Client: The site I am interested in has a phenylalanine projecting from a helix of Cmr5, a type III-B CRISPR protein from Pseudothermotoga hypogea.

The target is MRNLELEMARRAMEKVKEVANEAQSKQEYLTLARKLGSMIIQNGLIGTIAYLKNKSQGSVILGHLNELVSQQIPVDISKPESVPERDYFKVQAVALEASKWLKRYAEILLKE

My starting minibinder is SIRDAFRKLKYALAKHGYDYDSLDRYYRRFEDDDDDDDDDDDYDDKENLIGILSGAERYIKNPEIIKALKEMKELLLSQ

In silico complex, binder last:
């Protein structure tokens, strides 16, 4: 059985590959992916989700982030009010790790 | 005393049934990484810890935990 870190990395790669097939959306996605980790740190998870919902590719990368997080914690971060308060630190940490994988693959696969 | 502030924070979290395992891991990285760390191009461990505390402060409603978060964050920012 693959460990959870390798499974997250593989899933992140798969999601970014889906974006790579759309030239117009690649640019916005890559820009958001580069900022995602710093947004989570500076604005917190909840503020980052709100920001992403207002952007065309924001909903796409939010969906990818949610999928990576939900593989490890059964939460739906697109509905942040549903995240148990007691699990907040765990969910934010997993989201931050997922953001690092999404950024890594976006830079590899979407940058020209 | 950043270490004392963190112990108070963990105690408050444990008392109220909050998961703090990842916070403890980030703190340990910060503690080992204190003065002689490289400033690689990634987020440093101090910035990650401050960010986690800030996000929690905006989400958690328990006043004892909020107070402990603010005290620890204030000490980290003063370094």
């Amino acid at each position: 059985m693959r460990n959870l870190e390798l499974e997250m990395a593989r899933r992140a790669m798969e999601k970014v590959k889906e974006v790579a097939n759309e030239a117009q959306s690649k640019q916005e996605y890559l820009t958001l992916a580069r900022k995602l980790g710093s947004m989570i740190i500076q604005n917190g998870l909840i503020g980052t989700i709100a920001y992403l919902k207002n952007k065309s590719q924001g909903s796409v990368i939010l969906g990818h982030l949610n999928e990576l997080v939900s593989q490890q914690i059964p939460v739906d971060i697109s509905k942040p009010e549903s995240v148990p308060e007691r699990d907040y630190f765990k969910v934010q940490a997993v989201a931050l790790e997922a953001s690092k994988w999404l950024k890594r693959y976006a830079e590899i696969l979407l940058k020209e | 005393s950043i270490r004392d502030a963190f112990r108070k924070l963990k105690y408050a979290l444990a008392k109220h049934g909050y998961d703090y395992d990842s916070l403890d891991r980030y703190y340990r990285r910060f503690e080992d990484d204190d003065d002689d760390d490289d400033d690689d191009d990634d987020y440093d461990d101090k910035e990650n810890l401050i960010g986690i505390l800030s996000g929690a402060e905006r989400y958690i409603k328990n006043p004892e935990i909020i107070k402990a978060l603010k005290e620890m964050k204030e000490l980290l920012l003063s370094q």

Consultant: That is the target's Phe89, which the binder's Leu13, Leu23, Ile52, Ala56 and Ile60 surround. Every structure and outcome I describe is computed, not measured in an assay. Changes always refer to the binder, and each mutant is compared with the working design, the best so far.

Client: Is Asp41→Phe + Asp45→Pro expected to keep, gain or lose binding?

Consultant: Likely to gain, so it becomes the working design. Asp41 has no lasting contact, whereas Phe41 lies against the target's Ile41, Leu96 and Lys100. Position 45 stays off the interface. Covering that greasy patch is the probable benefit, though proline could help shape the binder.

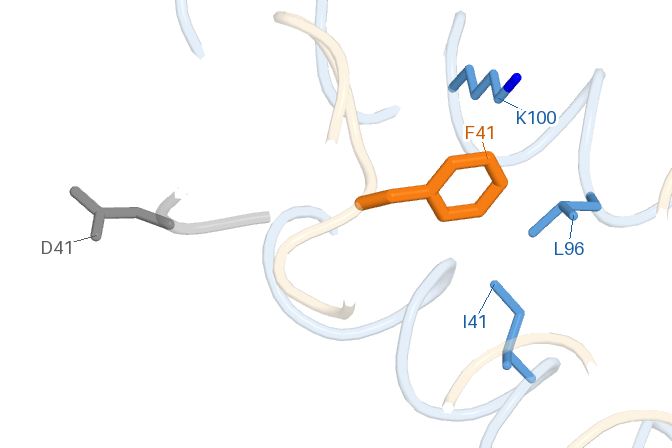
Asp41→Phe beside the target's Ile41, Leu96 and Lys100, with the old side chain gray, the new one orange and target residues blue. Here and below, any dashes link polar atoms that lie close in one sampled model; a bond that most other predictions lack is treated as absent in the text.

Client: Does Leu13→Gln + Ser22→Tyr + Asp40→Asn + Tyr43→Phe weaken or strengthen binding?

Consultant: It is predicted to weaken it greatly, and the binder shifts. Tyr22 and Phe43 find new partners, but position 22 loses its hydrogen bond to the target's Phe89 backbone, polar Gln13 only grazes that ring, and Asn40 cannot keep the salt bridge to the target's Lys103.

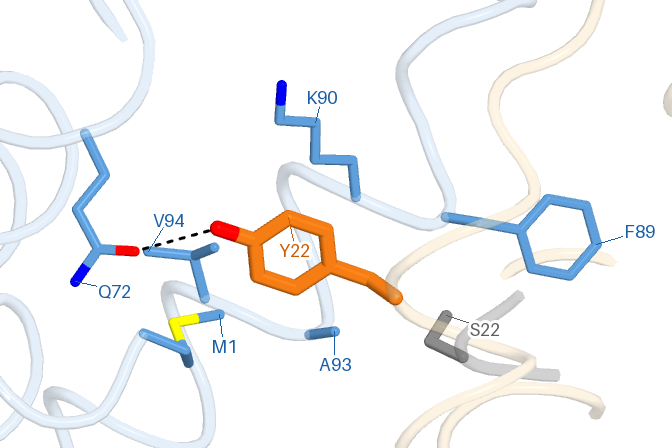
Ser22→Tyr near the target's Gln72, Phe89, Lys90, Ala93 and Val94.

Client: Does Tyr18→Gly + Leu23→Met + Phe41→Leu + Lys61→Pro bind more tightly?

Consultant: No, predicted binding is far weaker, with no reliable placement on the target. Tyr18's side chain and Lys61's backbone both hydrogen-bond to the target's Glu85; glycine lacks the side chain and proline the backbone NH. Hydrophobic contacts at 23 and 41 are altered too, so blame is uncertain.

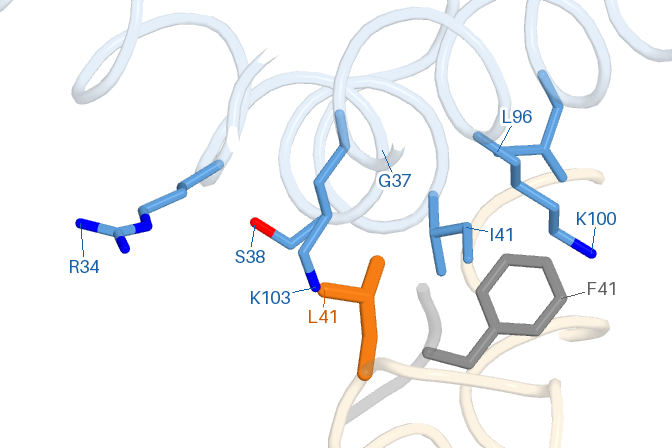
Phe41→Leu near the target's Ile41, Leu96 and Lys100.

Client: Does Leu13→Phe + Gly17→Tyr + Tyr43→His + Ala56→Asp reduce affinity?

Consultant: Yes, predicted affinity drops sharply, and no convincing complex forms. Ala56 nestles against the target's Tyr88 and Phe89, where aspartate would bury a charge. That is one suspect, alongside extra bulk at 13 and 17.

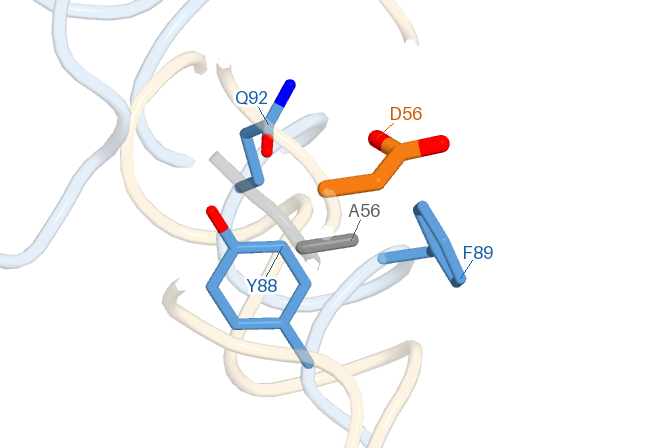
Ala56→Asp beside the target's Tyr88, Phe89 and Gln92.

Client: True or false: Leu13→Lys + Asp39→Tyr binds less well than the working design.

Consultant: True, far less well in the prediction, with no dependable pose. Lysine brings charge where Leu13 meets the target's Phe89, and tyrosine removes Asp39's salt bridge to the target's Lys100. Either could be costly.

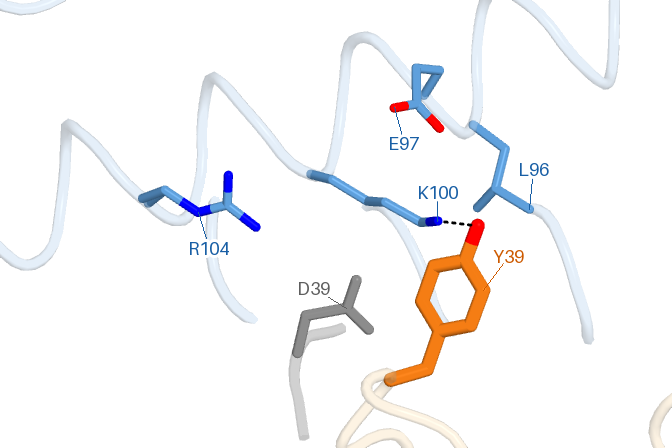
Asp39→Tyr near the target's Leu96, Glu97, Lys100 and Arg104.

Client: Is Arg25→Glu + Arg58→Lys + Tyr59→Ile + Ile60→Arg a stronger binder?

Consultant: No, it is predicted to be much weaker, and its position is unresolved. Tyr59 rests on the target's Ile46, Glu85 and Tyr88 while hydrogen-bonding to the backbone of Pro80 and Val83, a combination isoleucine cannot supply. Arg60 also replaces a hydrophobic neighbor of the target's Phe89 with a charged one.

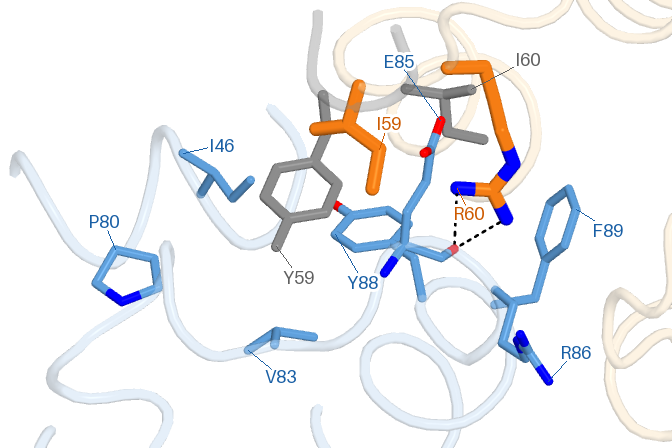
Tyr59→Ile + Ile60→Arg among the target's Ile46, Pro80, Val83, Glu85, Tyr88 and Phe89.

Client: What is expected of Tyr18→Phe + Asp44→Thr + Ile65→Val: binding kept, gained or lost?

Consultant: Likely gained, and this is the new working design. Phe18 still leans on the target's Glu85 and Arg86 but gives up the hydrogen bond to Glu85. Positions 44 and 65 make no steady contact before or after, so the contacts do not explain the gain.

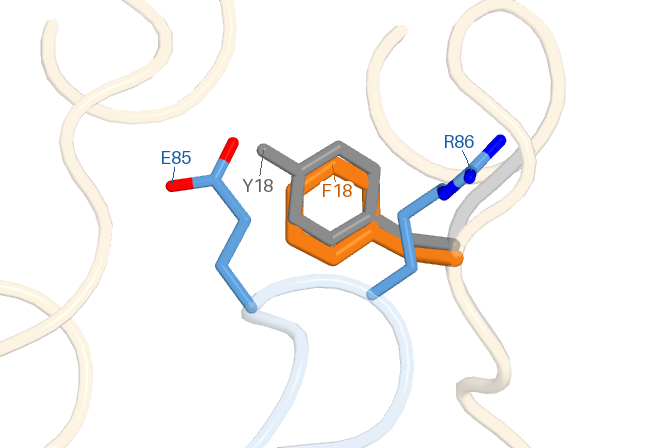
Tyr18→Phe beside the target's Glu85 and Arg86.

Client: Does Ala12→Ile + Ser22→Ala + Arg28→Leu weaken or strengthen binding?

Consultant: Neither; predicted binding is about steady, and the working design stays. Ala22 trades serine's hydrogen bond for nonpolar contact with the target's Phe89, suggesting that bond is dispensable. Positions 12 and 28 remain away from the target.

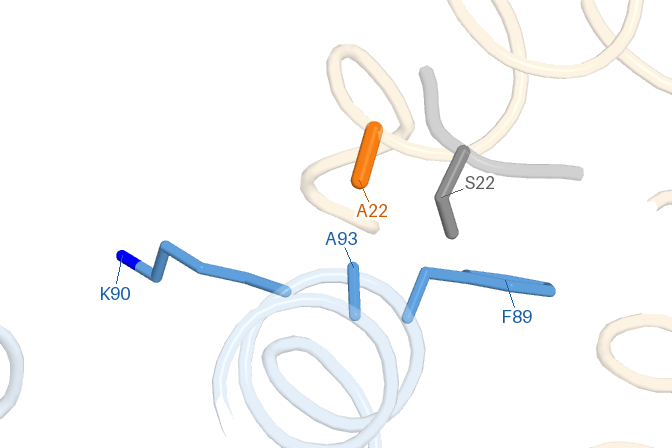
Ser22→Ala near the target's Phe89, Lys90 and Ala93.

Client: Does Leu13→Val + Tyr43→Met grip the target more tightly?

Consultant: No, modelled binding is weaker. Met43 adds the target's Ser38 and Ile41 to tyrosine's contact with Gln42, but the shorter Val13 scarcely reaches the target's Phe89. The binder's Asp40 also loses its salt bridge. Those losses may outweigh the gain.

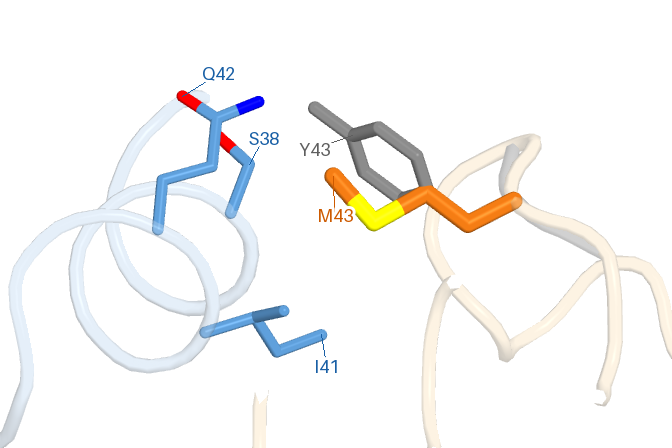
Tyr43→Met beside the target's Ser38, Ile41 and Gln42.

Client: Does Leu23→Gly + Asp40→Trp + Glu47→Phe + Arg58→Met lower affinity?

Consultant: Yes, computed affinity falls steeply, and no trustworthy arrangement emerges. Glycine strips away Leu23's contact with the target's Phe89 and may loosen the binder's second helix. Trp40 cannot form the salt bridge to the target's Lys103, nor Met58 arginine's hydrogen bond to the target's Asn43 backbone.

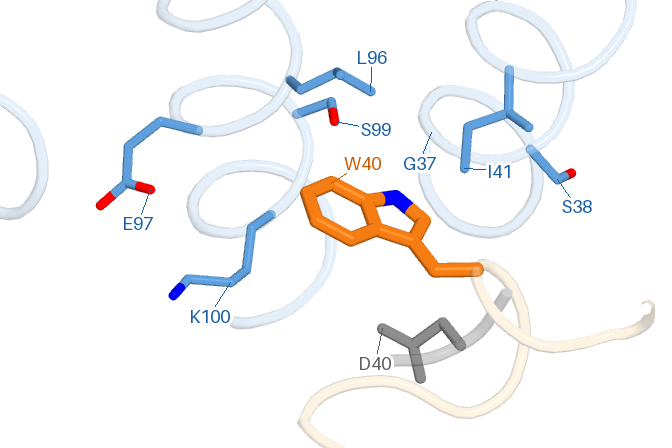
Asp40→Trp near the target's Ile41, Leu96 and Lys100.

Client: True or false: Tyr11→Ala + Ile52→Ala + Ala56→Gly no longer binds as well.

Consultant: True, it is predicted to bind far less well. Position 11 is outside the interface, but Ala52 lets go of the target's Phe89, Gly56 only brushes Tyr88 and Phe89, and the binder's Leu13 slips off too. A new backbone hydrogen bond to the target's Gln92 apparently cannot repay the hollowed pocket.

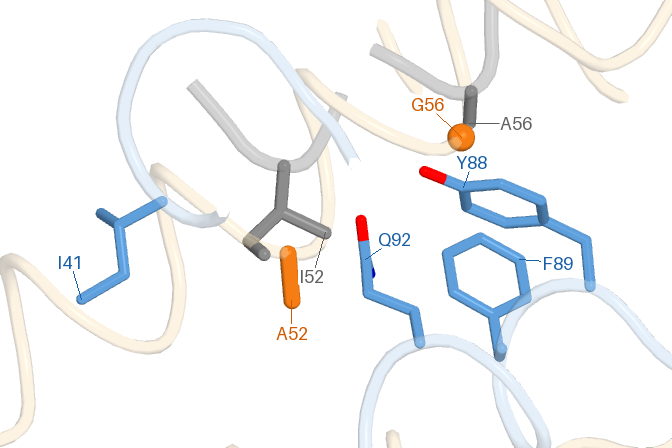
Ile52→Ala + Ala56→Gly near the target's Tyr88, Phe89 and Gln92.

Client: Is Asp40→Lys + Phe41→Ser + Asn48→Tyr + Ala56→Tyr stronger than the working design?

Consultant: No, far weaker by prediction, with no credible docking. Lys40 puts like charge near the target's Lys103, Ser41 is too small to cover the target's Ile41 and Leu96, and Tyr56 probably crowds the space alanine fills. Their separate costs are unknown.

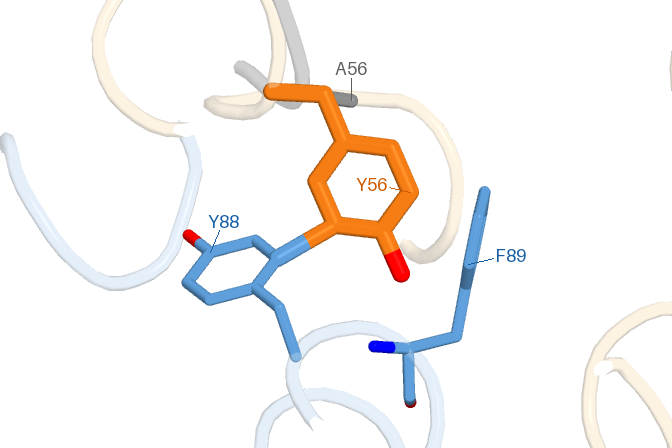
Ala56→Tyr beside the target's Tyr88 and Phe89.

Client: Would Asp33→Gly + Tyr43→Ala + Ile52→Ala + Tyr59→His keep, gain or lose binding?

Consultant: It is likely to lose a great deal. His59 keeps the hydrogen bond to the target's Val83 but not to Pro80. Ala52 hardly meets the target's Phe89, Ala43 leaves the target's Gln42, and position 33 touches nothing. Shortening 52 and 59 plausibly loosens the central fit.

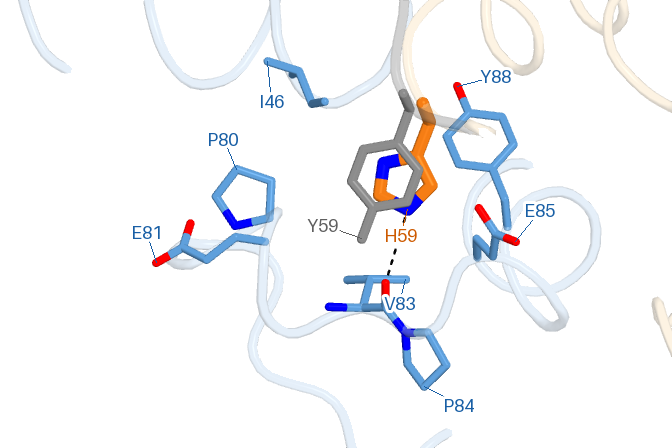
Tyr59→His among the target's Ile46, Pro80, Val83, Glu85 and Tyr88.

Client: Does Asp36→Glu + Gly51→Ala weaken or strengthen binding?

Consultant: Neither appreciably in the prediction, so it is not adopted. Position 36 stays clear of the target. Ala51 presses on the target's Ile41 and Gln42, which glycine only skims, but the binder's Glu47 loses its backbone hydrogen bond to Gln42, perhaps cancelling any benefit.

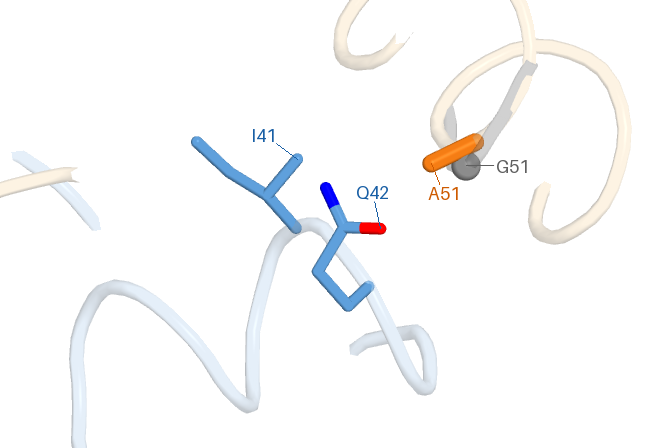
Gly51→Ala beside the target's Ile41 and Gln42.

Client: Does His16→Tyr + Phe18→Tyr + Tyr43→Ala + Asn48→Leu bind more tightly?

Consultant: Yes, it is predicted to, and it becomes the working design. Tyr18 restores the hydrogen bond to the target's Glu85. Leu48 gives up asparagine's bond to the target's Gln42 but offers Ile41 a hydrophobic partner. Tyr16, like histidine, only grazes the target's Arg86, and Ala43 loses contact. Positions 18 and 48 are plausible contributors, though neither is isolated.

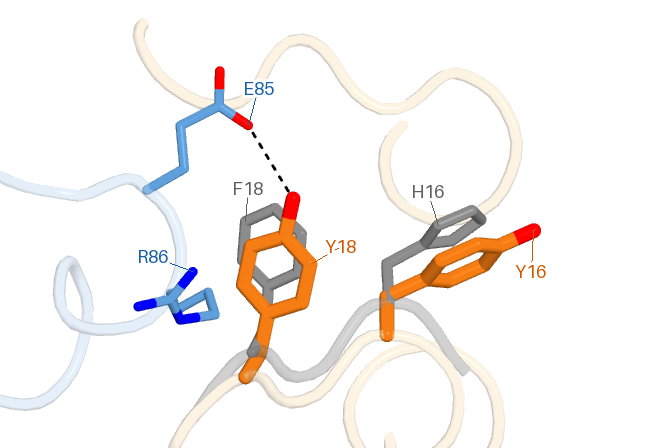
Phe18→Tyr + His16→Tyr near the target's Glu85 and Arg86.

Client: Does Tyr11→Ala + Gly51→Ala + Ser54→Asn reduce affinity?

Consultant: Yes, modelled affinity decreases. Ala51 again meets the target's Ile41, positions 11 and 54 stay out of contact, and the binder's Lys61 stops resting against the target's Glu85. The contacts offer little explanation; an effect on the binder's fold is possible.

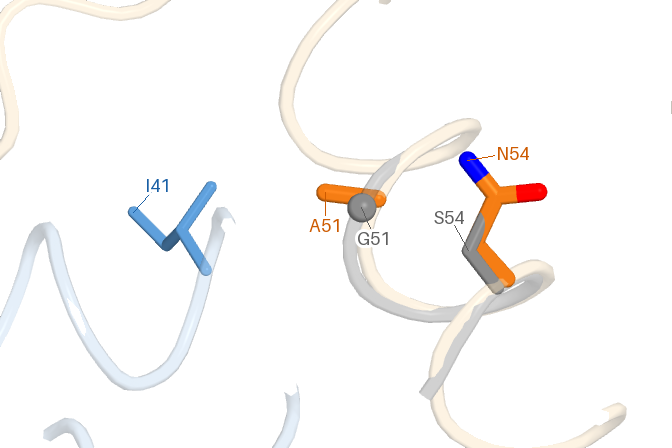
Gly51→Ala + Ser54→Asn with the target's Ile41.

Client: True or false: Gly51→Ala + Ala56→Gly + Asn62→Asp binds less well.

Consultant: True, according to the prediction. Ala51 gains contact with the target's Ile41, but Gly56 largely withdraws from Tyr88 and Phe89, and the binder's Ser22 and Gly55 lose their hydrogen bonds to that pair. Alanine's methyl may help seat the helix. Asp62 also brings like charge near the target's Glu85.

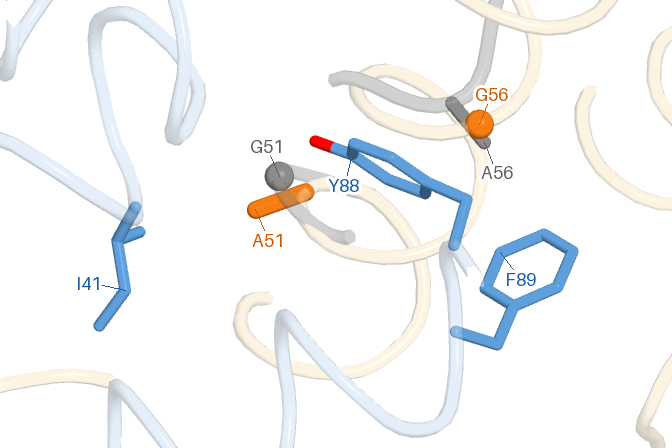
Ala56→Gly + Gly51→Ala beside the target's Ile41, Tyr88 and Phe89.

Client: Is Tyr18→Phe + Gly51→Ala a stronger binder?

Consultant: No, it is predicted to be weaker. Phe18 forfeits the hydrogen bond to the target's Glu85, while Ala51 touches the target's Ile41. Each change has appeared earlier without a net penalty, so the cost may depend on context. With Leu48 now against that isoleucine, there may be less room for alanine.

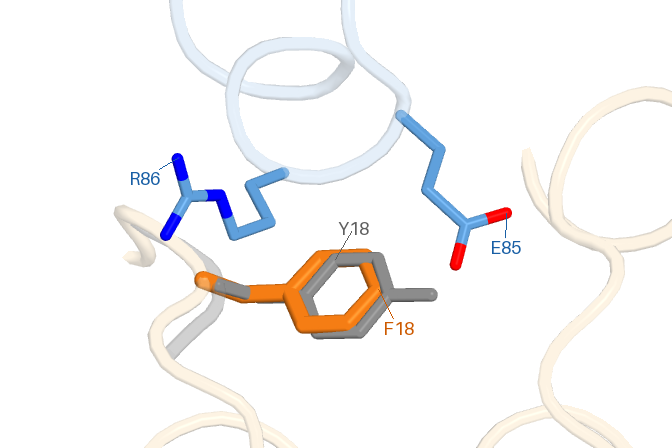
Tyr18→Phe beside the target's Glu85 and Arg86.

Client: Is Leu13→Tyr + Glu47→Asn + Tyr59→Ser + Leu69→Phe expected to keep, gain or lose binding?

Consultant: Likely to lose heavily, with no well-defined complex. Serine has neither Tyr59's ring nor its reach to the target's Pro80 and Val83 backbone, while larger residues at 13 and 69 may crowd the target's Phe89.

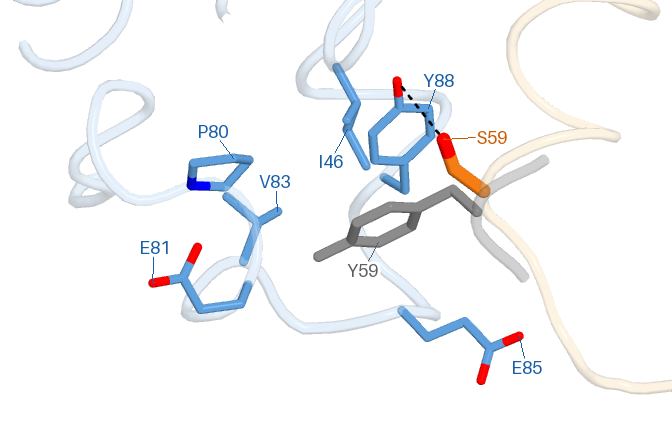
Tyr59→Ser among the target's Ile46, Pro80, Val83, Glu85 and Tyr88.

Client: Which design comes out best overall?

Consultant: The one carrying His16→Tyr + Asp41→Phe + Tyr43→Ala + Asp44→Thr + Asp45→Pro + Asn48→Leu + Ile65→Val, with tyrosine back at 18. It is predicted to bind far better than the start, with a confidently modelled interface.

Its sequence is SIRDAFRKLKYALAKYGYDYDSLDRYYRRFEDDDDDDDDDFDATPKELLIGILSGAERYIKNPEVIKALKEMKELLLSQ

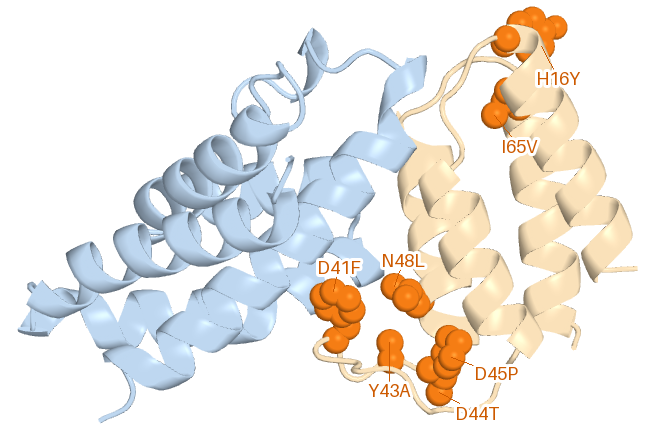
The final complex, with the target pale blue, the binder pale orange and side chains that differ from the start as orange spheres.

Client: So what does this target want from a binder?

Consultant: The predictions favor a snug hydrophobic pocket for the target's Phe89, made from the binder's Leu13, Leu23, Ile52, Ile60 and small Ala56. They favor Tyr59, whose ring lies on the target's Ile46 and Tyr88 while it hydrogen-bonds to nearby backbone. Around the target's Glu85, they favor an aromatic at binder position 18, tyrosine in the best design, and a free backbone NH at 61. The target's Ile41 and Leu96 patch suits hydrophobic cover from the binder's Phe41 and Leu48, and its Lys100, Lys103 and Arg104 suit acidic partners at binder positions 39 and 40.

They disfavor charge, added bulk or cavities in the Phe89 pocket, and shorter residues at binder position 59, while alanine at 51 shows no advantage. Since every mutant combines changes, these preferences are inferred from patterns across them.